# A minibinder for an Actinomycetes metallo-beta-lactamase domain-containing protein

Target sequence: MRLTVLGGSGAWPTAVQACSGYLVEYDGFRLLLDPGYATLPRLLRHHTVDAVDAVLVSHGHPDHCADLNPLLRARGLSEDPPPPLPVYAPHGALDAVLALDRPGMLAAAYRLHGFDPGERFAIGPFTVATRLLPHFVPNAGIRLSTPGGVLAYTGDTGPSTDIPRLAEGADLFLSEATYVHRVPDDDAPYLLTAELAGRYAQQAGAARLLLTHLWPGTDATAAGEAAAGFFGRSIDVALPDLVVTTAS

Starting binder: NEEEELIEEEFYREADELLVLIAMGKDFEEAKKKLEEFMEKYKDYDNPEFKSVMEFIEDMFYDVLAEAEAEN

Here is the predicted structure of the unmutated complex.
């Protein structure tokens, strides 16, 4: 299993980094996790829009789904449109982004599969398990399993005993780390620190930790060091075009 | 059974609330009191996952407290 970071910026993009977006490949199947702000231009550095086989969205905040609109436009408005793109998201999460264009304009470009966090299903070669994790809106923590390994992705979440369950024995734990050391009071139920992400990676027995969702201006080196205080294995911070491969 | 599921739901709800309180990094006397009440309430349950969660929360509390004291 191979993960390519399209972006790891939290809340809004920068000149050099898109918001959340990760391309996960196994057995020739390409799954796009969260098409956040500016992830389409990053995807196009590696692949055409036809090369994406499915989309899986953690939650409906626009830094995780806004580029779904231009992705669907690039596919559906082309002279030779590919088949409808399967799109999986929590029920209602994509209502706003799918309403950007006039009704029906992009209807043939996608097929929406709504789910409730906690459901399990298959997407191509991936066995998908989801868990509801605490955020300002319903958020699906995502566990992708293949014969080639296991990837766990938090989406955006506050502290929860379900996080180490999601990440149990994962080859790659992709965790949000919005803050390095301290969470502001209003965000404490809904966002993590890099320290706590490191604690969860250690408790889960993850093989590798990839920190993501750092707000612009956050010190990535400090985030990695904070997590390393609690996690004794491999730690990376999400940067554009970073590739992580699980053993197989 | 239904009773065990209700106890488990209550345990994890209380654990999650305590995690949030600790993550705020303040009101340490209140957080410590709630931690001690939680530990006492569940101390006699023979469940390895409960014990693992309780240890995690306790370790986190004292680390957060130590970090806050070092900054002052």
């Amino acid at each position: 299993m191979r993960l390519t970071v399209l972006g790891g910026s939290g809340a809004w993009p920068t000149a050099v980094q898109a918001c959340s977006g990760y391309l996960v490949e196994y057995d020739g199947f390409r799954l796009l996790l969260d098409p956040g702000y500016a992830t389409l231009p990053r995807l196009l550095r590696h692949h055409t829009v036809d090369a994406v086989d499915a989309v899986l969205v953690s939650h409906g905040h626009p830094d995780h789904c806004a580029d779904l609109n231009p992705l669907l436009r690039a596919r559906g408005l082309s002279e030779d449109p590919p088949p409808p793109l399967p799109v999986y998201a929590p029920h209602g999460a994509l209502d706003a982004v799918l309403a950007l264009d006039r009704p029906g304009m992009l209807a043939a470009a996608y097929r929406l599969h709504g789910f409730d966090p906690g459901e399990r299903f298959a997407i191509g070669p991936f066995t998908v398990a989801t868990r509801l994790l605490p955020h300002f809106v319903p958020n699906a923590g995502i566990r992708l399993s293949t014969p080639g390994g296991v990837l766990a992705y938090t989406g955006d979440t506050g502290p929860s005993t379900d996080i180490p369950r999601l990440a149990e024995g994962a080859d790659l734990f992709l965790s949000e780390a919005t803050y390095v050391h301290r969470v502001p009071d209003d965000d404490a139920p809904y966002l993590l620190t890099a320290e706590l992400a490191g604690r969860y990676a250690q408790q889960a027995g993850a093989a590798r930790l990839l920190l993501t969702h750092l707000w612009p201006g956050t010190d990535a080196t400090a985030a990695g060091e904070a997590a390393a205080g609690f996690f004794g294995r491999s730690i990376d911070v999400a940067l554009p075009d970073l590739v992580v491969t699980t053993a197989s | 059974n239904e009773e065990e599921e209700l106890i488990e739901e209550e345990f994890y709800r209380e654990a999650d609330e305590l995690l949030v309180l600790i993550a705020m990094g303040k009101d340490f006397e209140e957080a410590k009191k709630k931690l001690e009440e939680f530990m006492e309430k569940y101390k006699d349950y023979d469940n390895p996952e409960f014990k693992s969660v309780m240890e995690f929360i306790e370790d986190m509390f004292y680390d957060v407290l130590a970090e806050a004291e070092a900054e002052n």

All structures and outcomes here are computed predictions, and none has been tested experimentally.

## Around the target's Arg165, Thr161 and Arg199

The starting binder is the first template, the best design so far, on which each variant is built. Its Glu49, in helix 3, forms a salt bridge with the target's Arg165. Changing Glu49 to Asp makes no real difference in silico, and the template stays. The shorter acid holds no steady contact, which suggests that the bridge is dispensable.

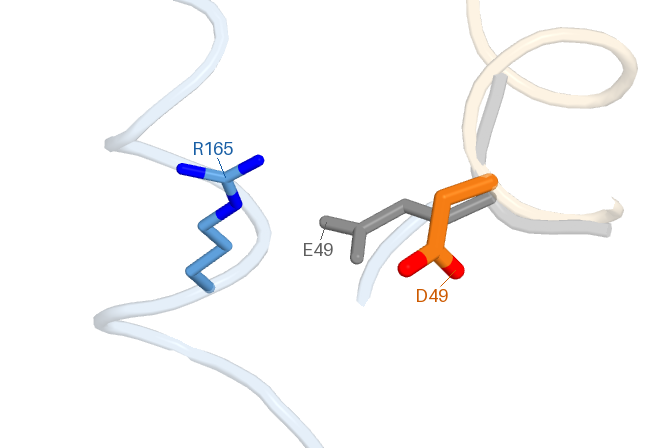
Glu49 to Asp beside the target's Arg165, with the old side chain gray, the new one orange and target residues blue. Dashes in these pictures mark polar contacts in a single prediction; the text goes by what most predictions agree on, which may be fewer bonds.

The next variant changes Asp16 to His and Lys26 to Val. Asp16, in helix 1, hydrogen-bonds to the target's Thr161, including its backbone, while Lys26, in a loop, pairs with the target's Asp185. The variant underperforms by a wide margin and cannot be placed reliably on the target. Losing either polar anchor could be responsible.

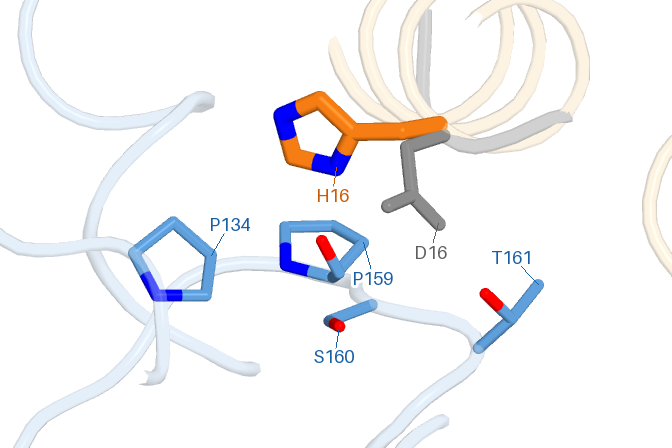
Asp16 to His near the target's Pro159, Ser160 and Thr161, with the variant overlaid on the earlier pose.

Ala23 to Gly is combined with Met60 to Glu. Ala23, in helix 1, grazes the target's Pro159 and Val183; Met60, in helix 3, lies against its Leu196 and Arg199. This pair badly underperforms, and its placement is uncertain. Glycine may loosen the helix, and glutamate probably suits a leucine neighbor poorly.

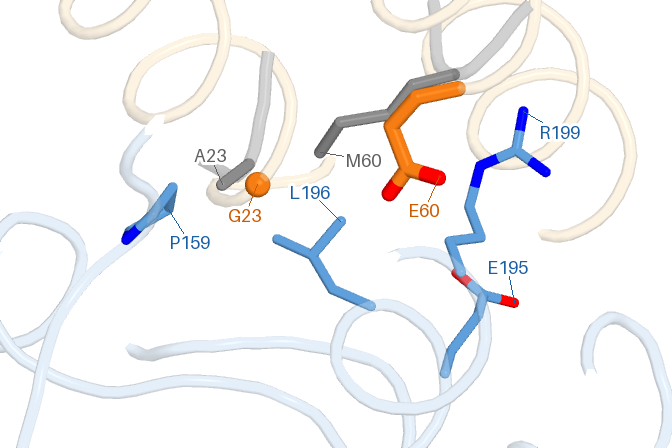
Met60 to Glu and Ala23 to Gly, with the target's Pro159, Glu195, Leu196 and Arg199.

Changing Glu49 to Arg reverses the charge that pairs with the target's Arg165. The variant performs on a par with the template, which is retained. Arg49 only brushes Arg165, and the binder's Tyr12 loses its hydrogen bond to that residue. Neither interaction appears essential.

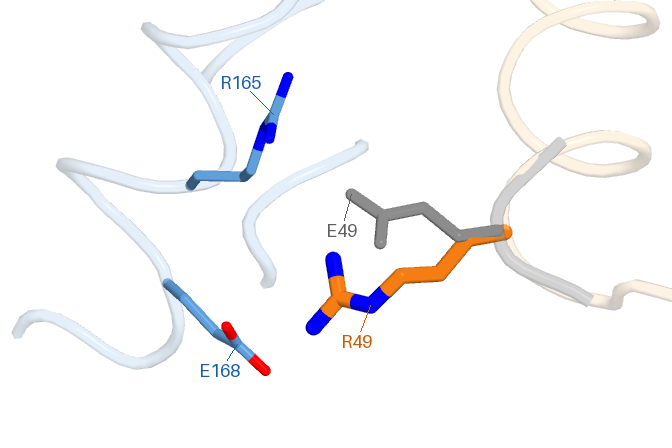
Glu49 to Arg, with the target's Arg165 and Glu168.

Asp16 to Ser alters the residue bonded to the target's Thr161, and Phe56 to Leu shrinks a helix 3 side chain resting on the target's Leu196, Arg199, Tyr200 and Gln203. Together they underperform severely. No dependable pose emerges, perhaps because a polar anchor and a nonpolar one are disturbed at once.

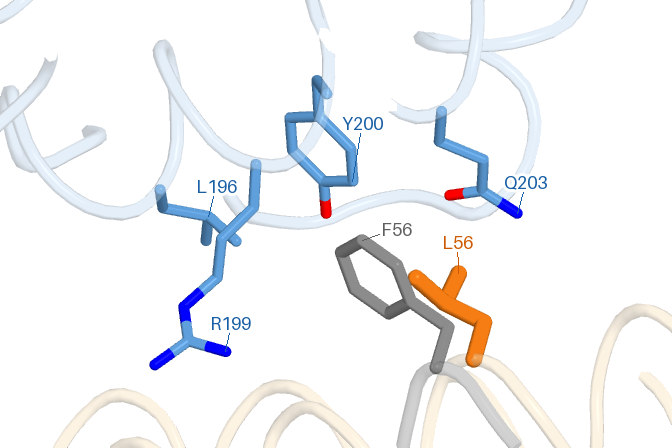
Phe56 to Leu, with the target's Leu196, Arg199, Tyr200 and Gln203.

In helix 1, Tyr12 leans on the target's Thr161 and Arg165 and hydrogen-bonds to the latter. With Tyr12 changed to Asp, the variant outperforms the template and takes its place. Asp12 forms a salt bridge with Arg165 and a hydrogen bond with Thr161, so a short acid seems to complement this polar spot better than a ring. The binder's Leu19 also gains packing against the target's Pro159, and its Ser52 a hydrogen bond to the target's Gln203.

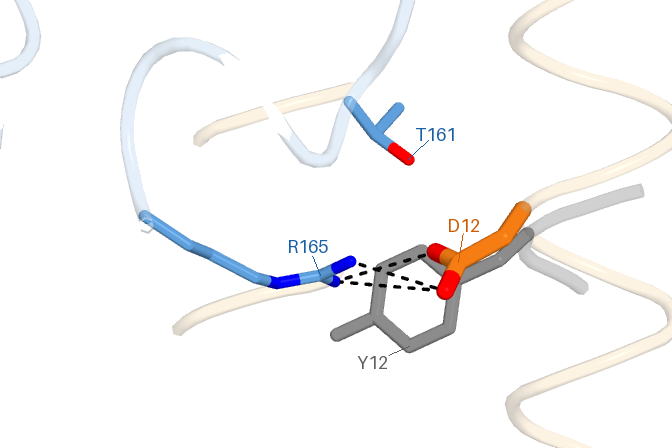
Tyr12 to Asp, with the target's Thr161 and Arg165.

Asp12 to Glu lengthens that acid, while Glu71 to Arg reverses a helix 3 charge paired with the target's Arg182. The combination underperforms. Glu12 keeps the Arg165 bridge but misses Thr161, and Arg71 finds no lasting partner. Either loss may contribute.

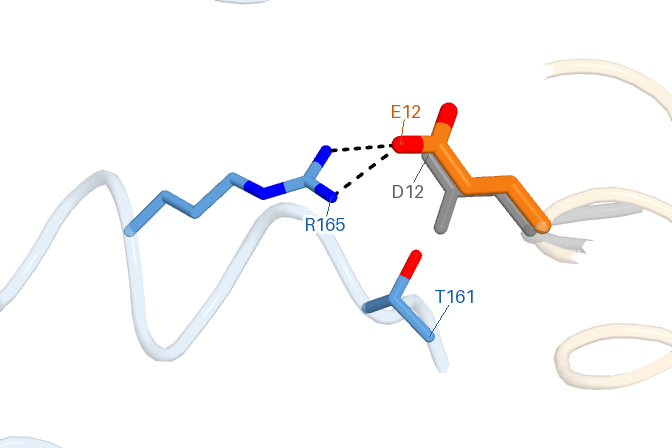
Asp12 to Glu, with the target's Thr161 and Arg165.

## Along the target's Leu196 and Gln203

Met24, in helix 1, rests on the target's Asp185 and Ala188, and Ser52, in helix 3, bonds to its Gln203. A variant with Met24 to Tyr and Ser52 to Leu underperforms heavily. Leu52 has no stable contact. Tyr24 packs on the target's Pro159, Val183, Ala188, Thr193 and Leu196 and hydrogen-bonds to the backbone of Leu191 and Thr193. However, the binder's Phe56 and Met60 leave Leu196, its Val20 leaves Pro189, and its Lys26 nears the like-charged Arg182. The new contacts may come at the expense of established ones.

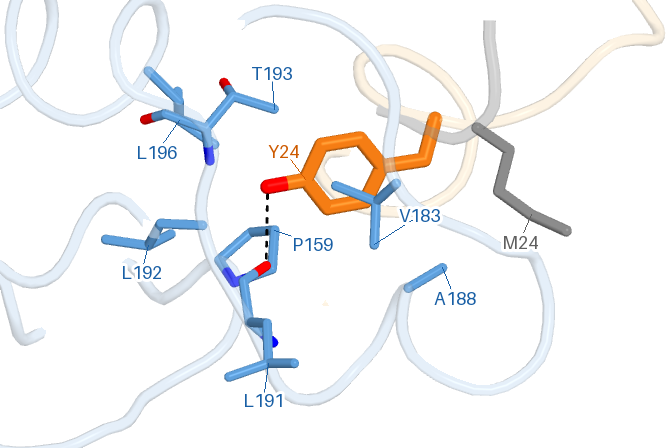
Met24 to Tyr, with target residues including Pro159, Val183, Ala188, Thr193 and Leu196.

Ser52 to Leu, at the Gln203 contact, is next paired with Asp63 to Asn, which neutralizes a helix 3 residue salt-bridged to the target's Arg199. This variant underperforms. Leu52 again lacks a steady partner, Asn63 lies against the target's Phe230, and the binder's Asp59 takes over the Arg199 bridge. Since that pairing is replaced, Leu52 is the likelier cause, though it is not tested alone.

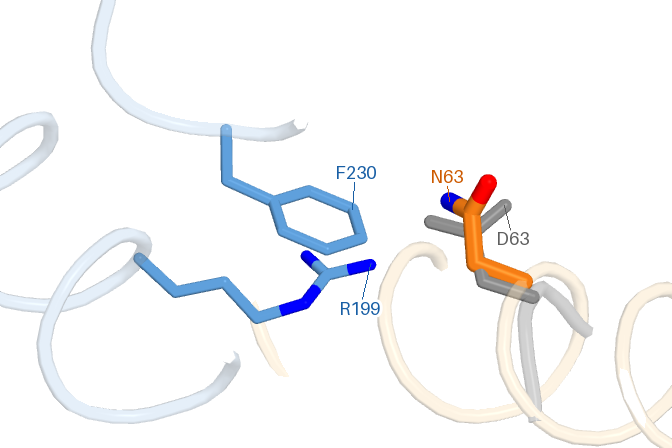
Asp63 to Asn, with the target's Arg199 and Phe230.

Phe56 to Tyr adds a hydroxyl to the ring packed on the target's Leu196 and Tyr200, and Glu71 to Phe removes the partner of its Arg182. The result underperforms by a large margin. The binder adopts a different pose, with Tyr56 on the target's Gly229 and Phe230 and no steady contact for Phe71. The original site may not accommodate the hydroxyl, but the lost bridge could also matter.

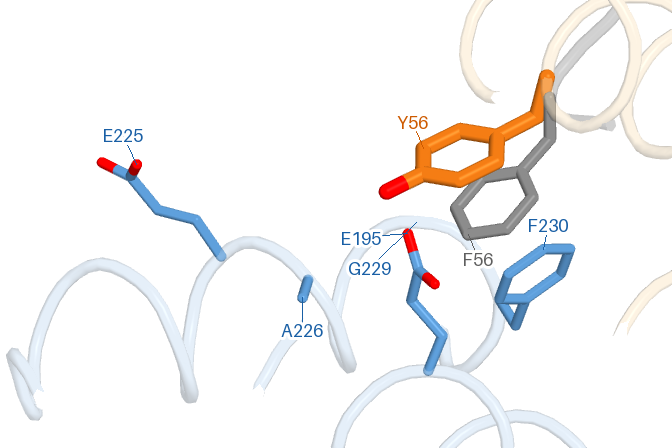
Phe56 to Tyr near the target's Glu195, Gly229 and Phe230, with the old binder overlaid on the new pose.

Another variant joins Asp12 to Glu with Glu49 to Ala. In the template, Asp12 engages the target's Thr161 and Arg165, whereas Glu49 only skims Arg165. The pair underperforms. Glu12 retains the bridge but loses Thr161 and approaches the target's negatively charged Asp162. Ala49 makes no steady contact, and the binder's Ser52 lets go of Gln203. Given the earlier tolerance at position 49, the longer acid is the more plausible culprit.

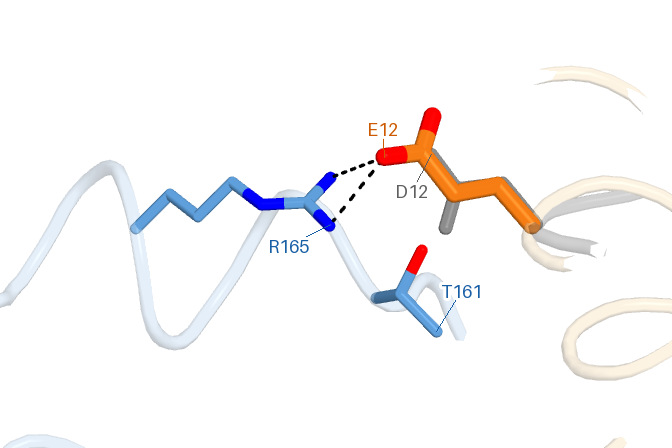
Asp12 to Glu, with the target's Thr161 and Arg165.

Asp16 to Leu and Ser52 to Lys replace the residues hydrogen-bonded to the target's Thr161 and Gln203, respectively; Asp16 also packs on its Ser160. The variant greatly underperforms. Leu16 just reaches the target's Pro159 and Ser160, and Lys52 hardly meets Gln203. Leucine's side chain cannot hydrogen-bond, which probably accounts for part of the loss.

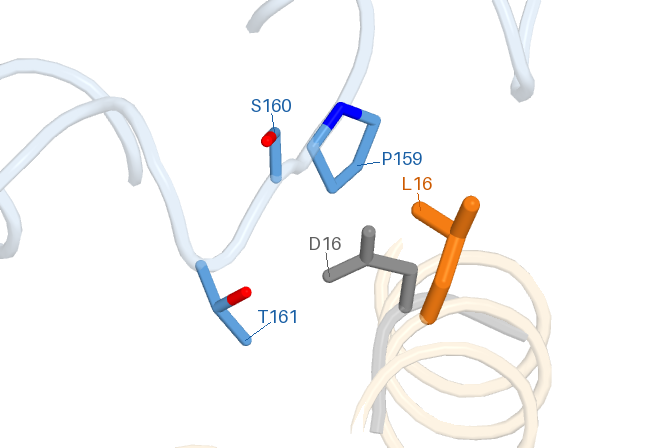
Asp16 to Leu, with the target's Pro159, Ser160 and Thr161.

## The target's Ala188 patch and its neighbors

Met24 to Lys changes the residue on the target's Asp185 and Ala188, and Val53 to Thr changes a helix 3 residue packed on its Thr161. This variant outperforms the template and succeeds it. Lys24 keeps the same packing, Thr53 lightly touches Thr161 and Gln203, and the binder's Ser52 loses its hydrogen bond. These contacts do not explain the gain, although a positive charge near Asp185 may help.

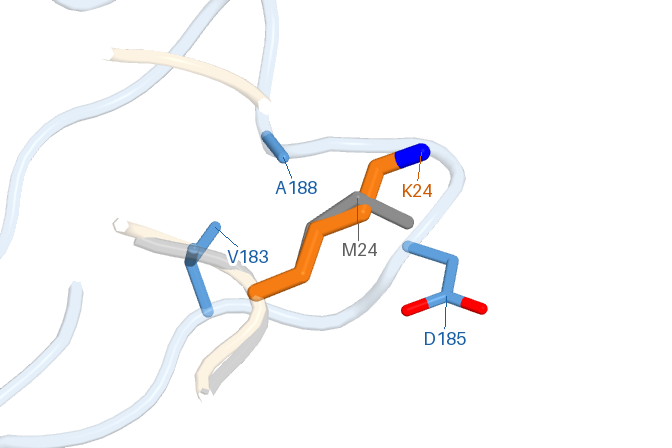
Met24 to Lys, with the target's Val183, Asp185 and Ala188.

Ala23 to Phe enlarges a residue that scarcely reaches the target's Pro159 and Val183, while Asp63 to Asn removes a charge paired with its Arg199. The variant outperforms and becomes the template. Phe23 spreads across the target's Pro159, Val183, Ala188, Leu192, Thr193 and Leu196. Asn63 only grazes Arg199 and Phe230, the binder's Asp59 again supplies the bridge, and its Lys24 slips off Asp185. Filling a largely nonpolar hollow is the probable benefit, though Phe23 is never tested alone.

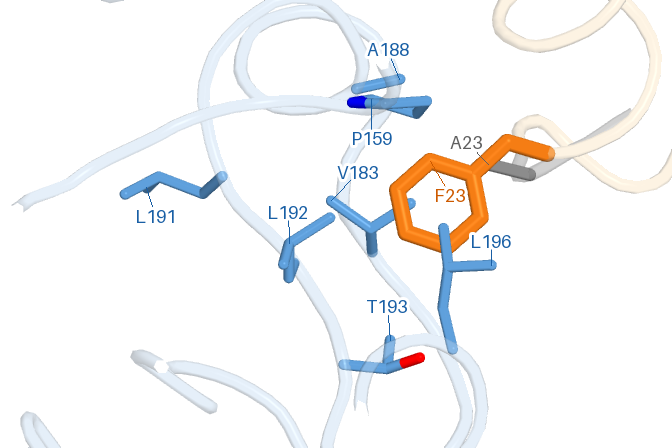
Ala23 to Phe, with target residues including Pro159, Val183, Ala188, Leu192 and Leu196.

Phe56 to Leu now comes with Glu71 to Met, altering the ring on the target's Leu196, Arg199, Tyr200 and Gln203 and the acid paired with its Arg182. The variant underperforms. Leu56 retains only Arg199 and Tyr200, Met71 has no steady partner, and the binder's Met60 leaves Leu196. Hydrogen bonds gained from the binder's Asp12 to Thr161, and from its Ser52 and Thr53 to Gln203, apparently cannot compensate.

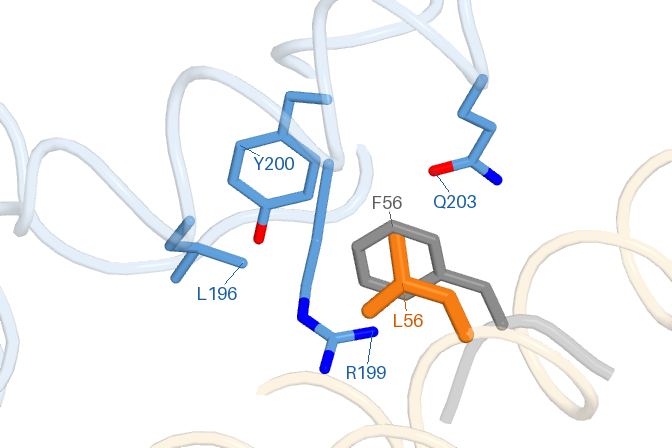
Phe56 to Leu, with the target's Leu196, Arg199, Tyr200 and Gln203.

Lys24 rests on the target's Ala188. Changing Lys24 to Arg leaves performance essentially level, so lysine stays. Arg24 hydrogen-bonds to the backbone of the target's Asp185, and either long, basic side chain seems acceptable.

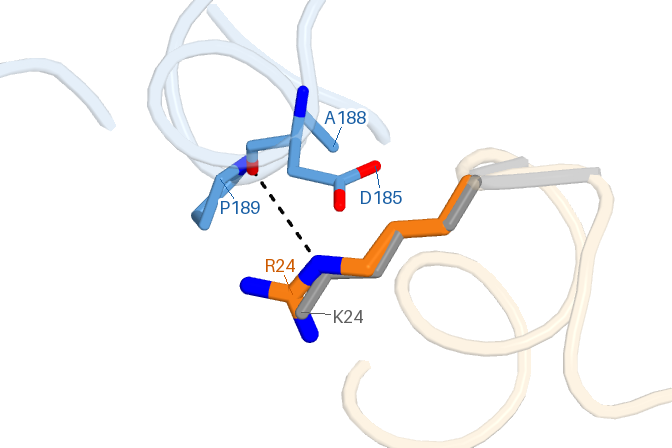
Lys24 to Arg, with the target's Asp185, Ala188 and Pro189.

## The interface as a whole

The best design carries Tyr12 to Asp, Ala23 to Phe, Met24 to Lys, Val53 to Thr and Asp63 to Asn. It far outperforms the starting binder in silico, and its interface is predicted with confidence.

Final binder: NEEEELIEEEFDREADELLVLIFKGKDFEEAKKKLEEFMEKYKDYDNPEFKSTMEFIEDMFYNVLAEAEAEN

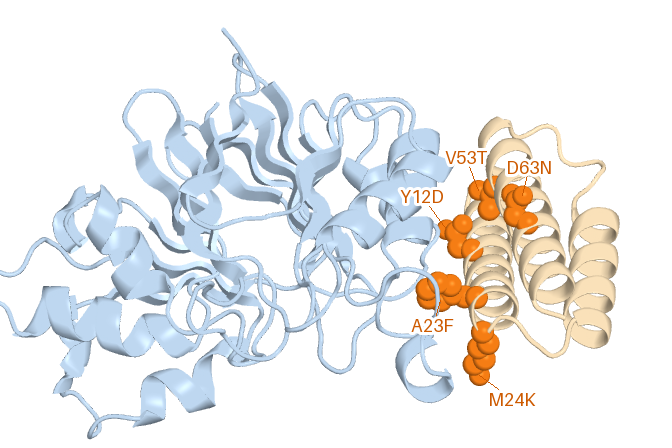
The final complex, with the target pale blue, the binder pale orange and side chains that differ from the start as orange spheres.

The predictions favor a nonpolar center on the binder: Phe23 in the hollow by the target's Pro159 and Val183, Val20 on its Ala188 and Pro189, and Phe56 and Met60 over its Leu196 and Arg199. Beside this center they favor short acids, with Asp12 facing the target's Arg165 and Asp16 bonded to its Thr161. The binder's Lys26, Asp59 and Glu71 meet opposite charges at the target's Asp185, Arg199 and Arg182. Position 24 accepts lysine or arginine, and position 49 tolerates either charge.

On the evidence of paired replacements only, the predictions disfavor lengthening Asp12, replacing Asp16, Phe56 or Glu71, and enlarging Ser52. The same caution applies to Gly23, Tyr24, Val26 and Glu60 in the binder. Added bulk appears most useful where it fills open space and leaves the existing packing on the target's Leu196 intact.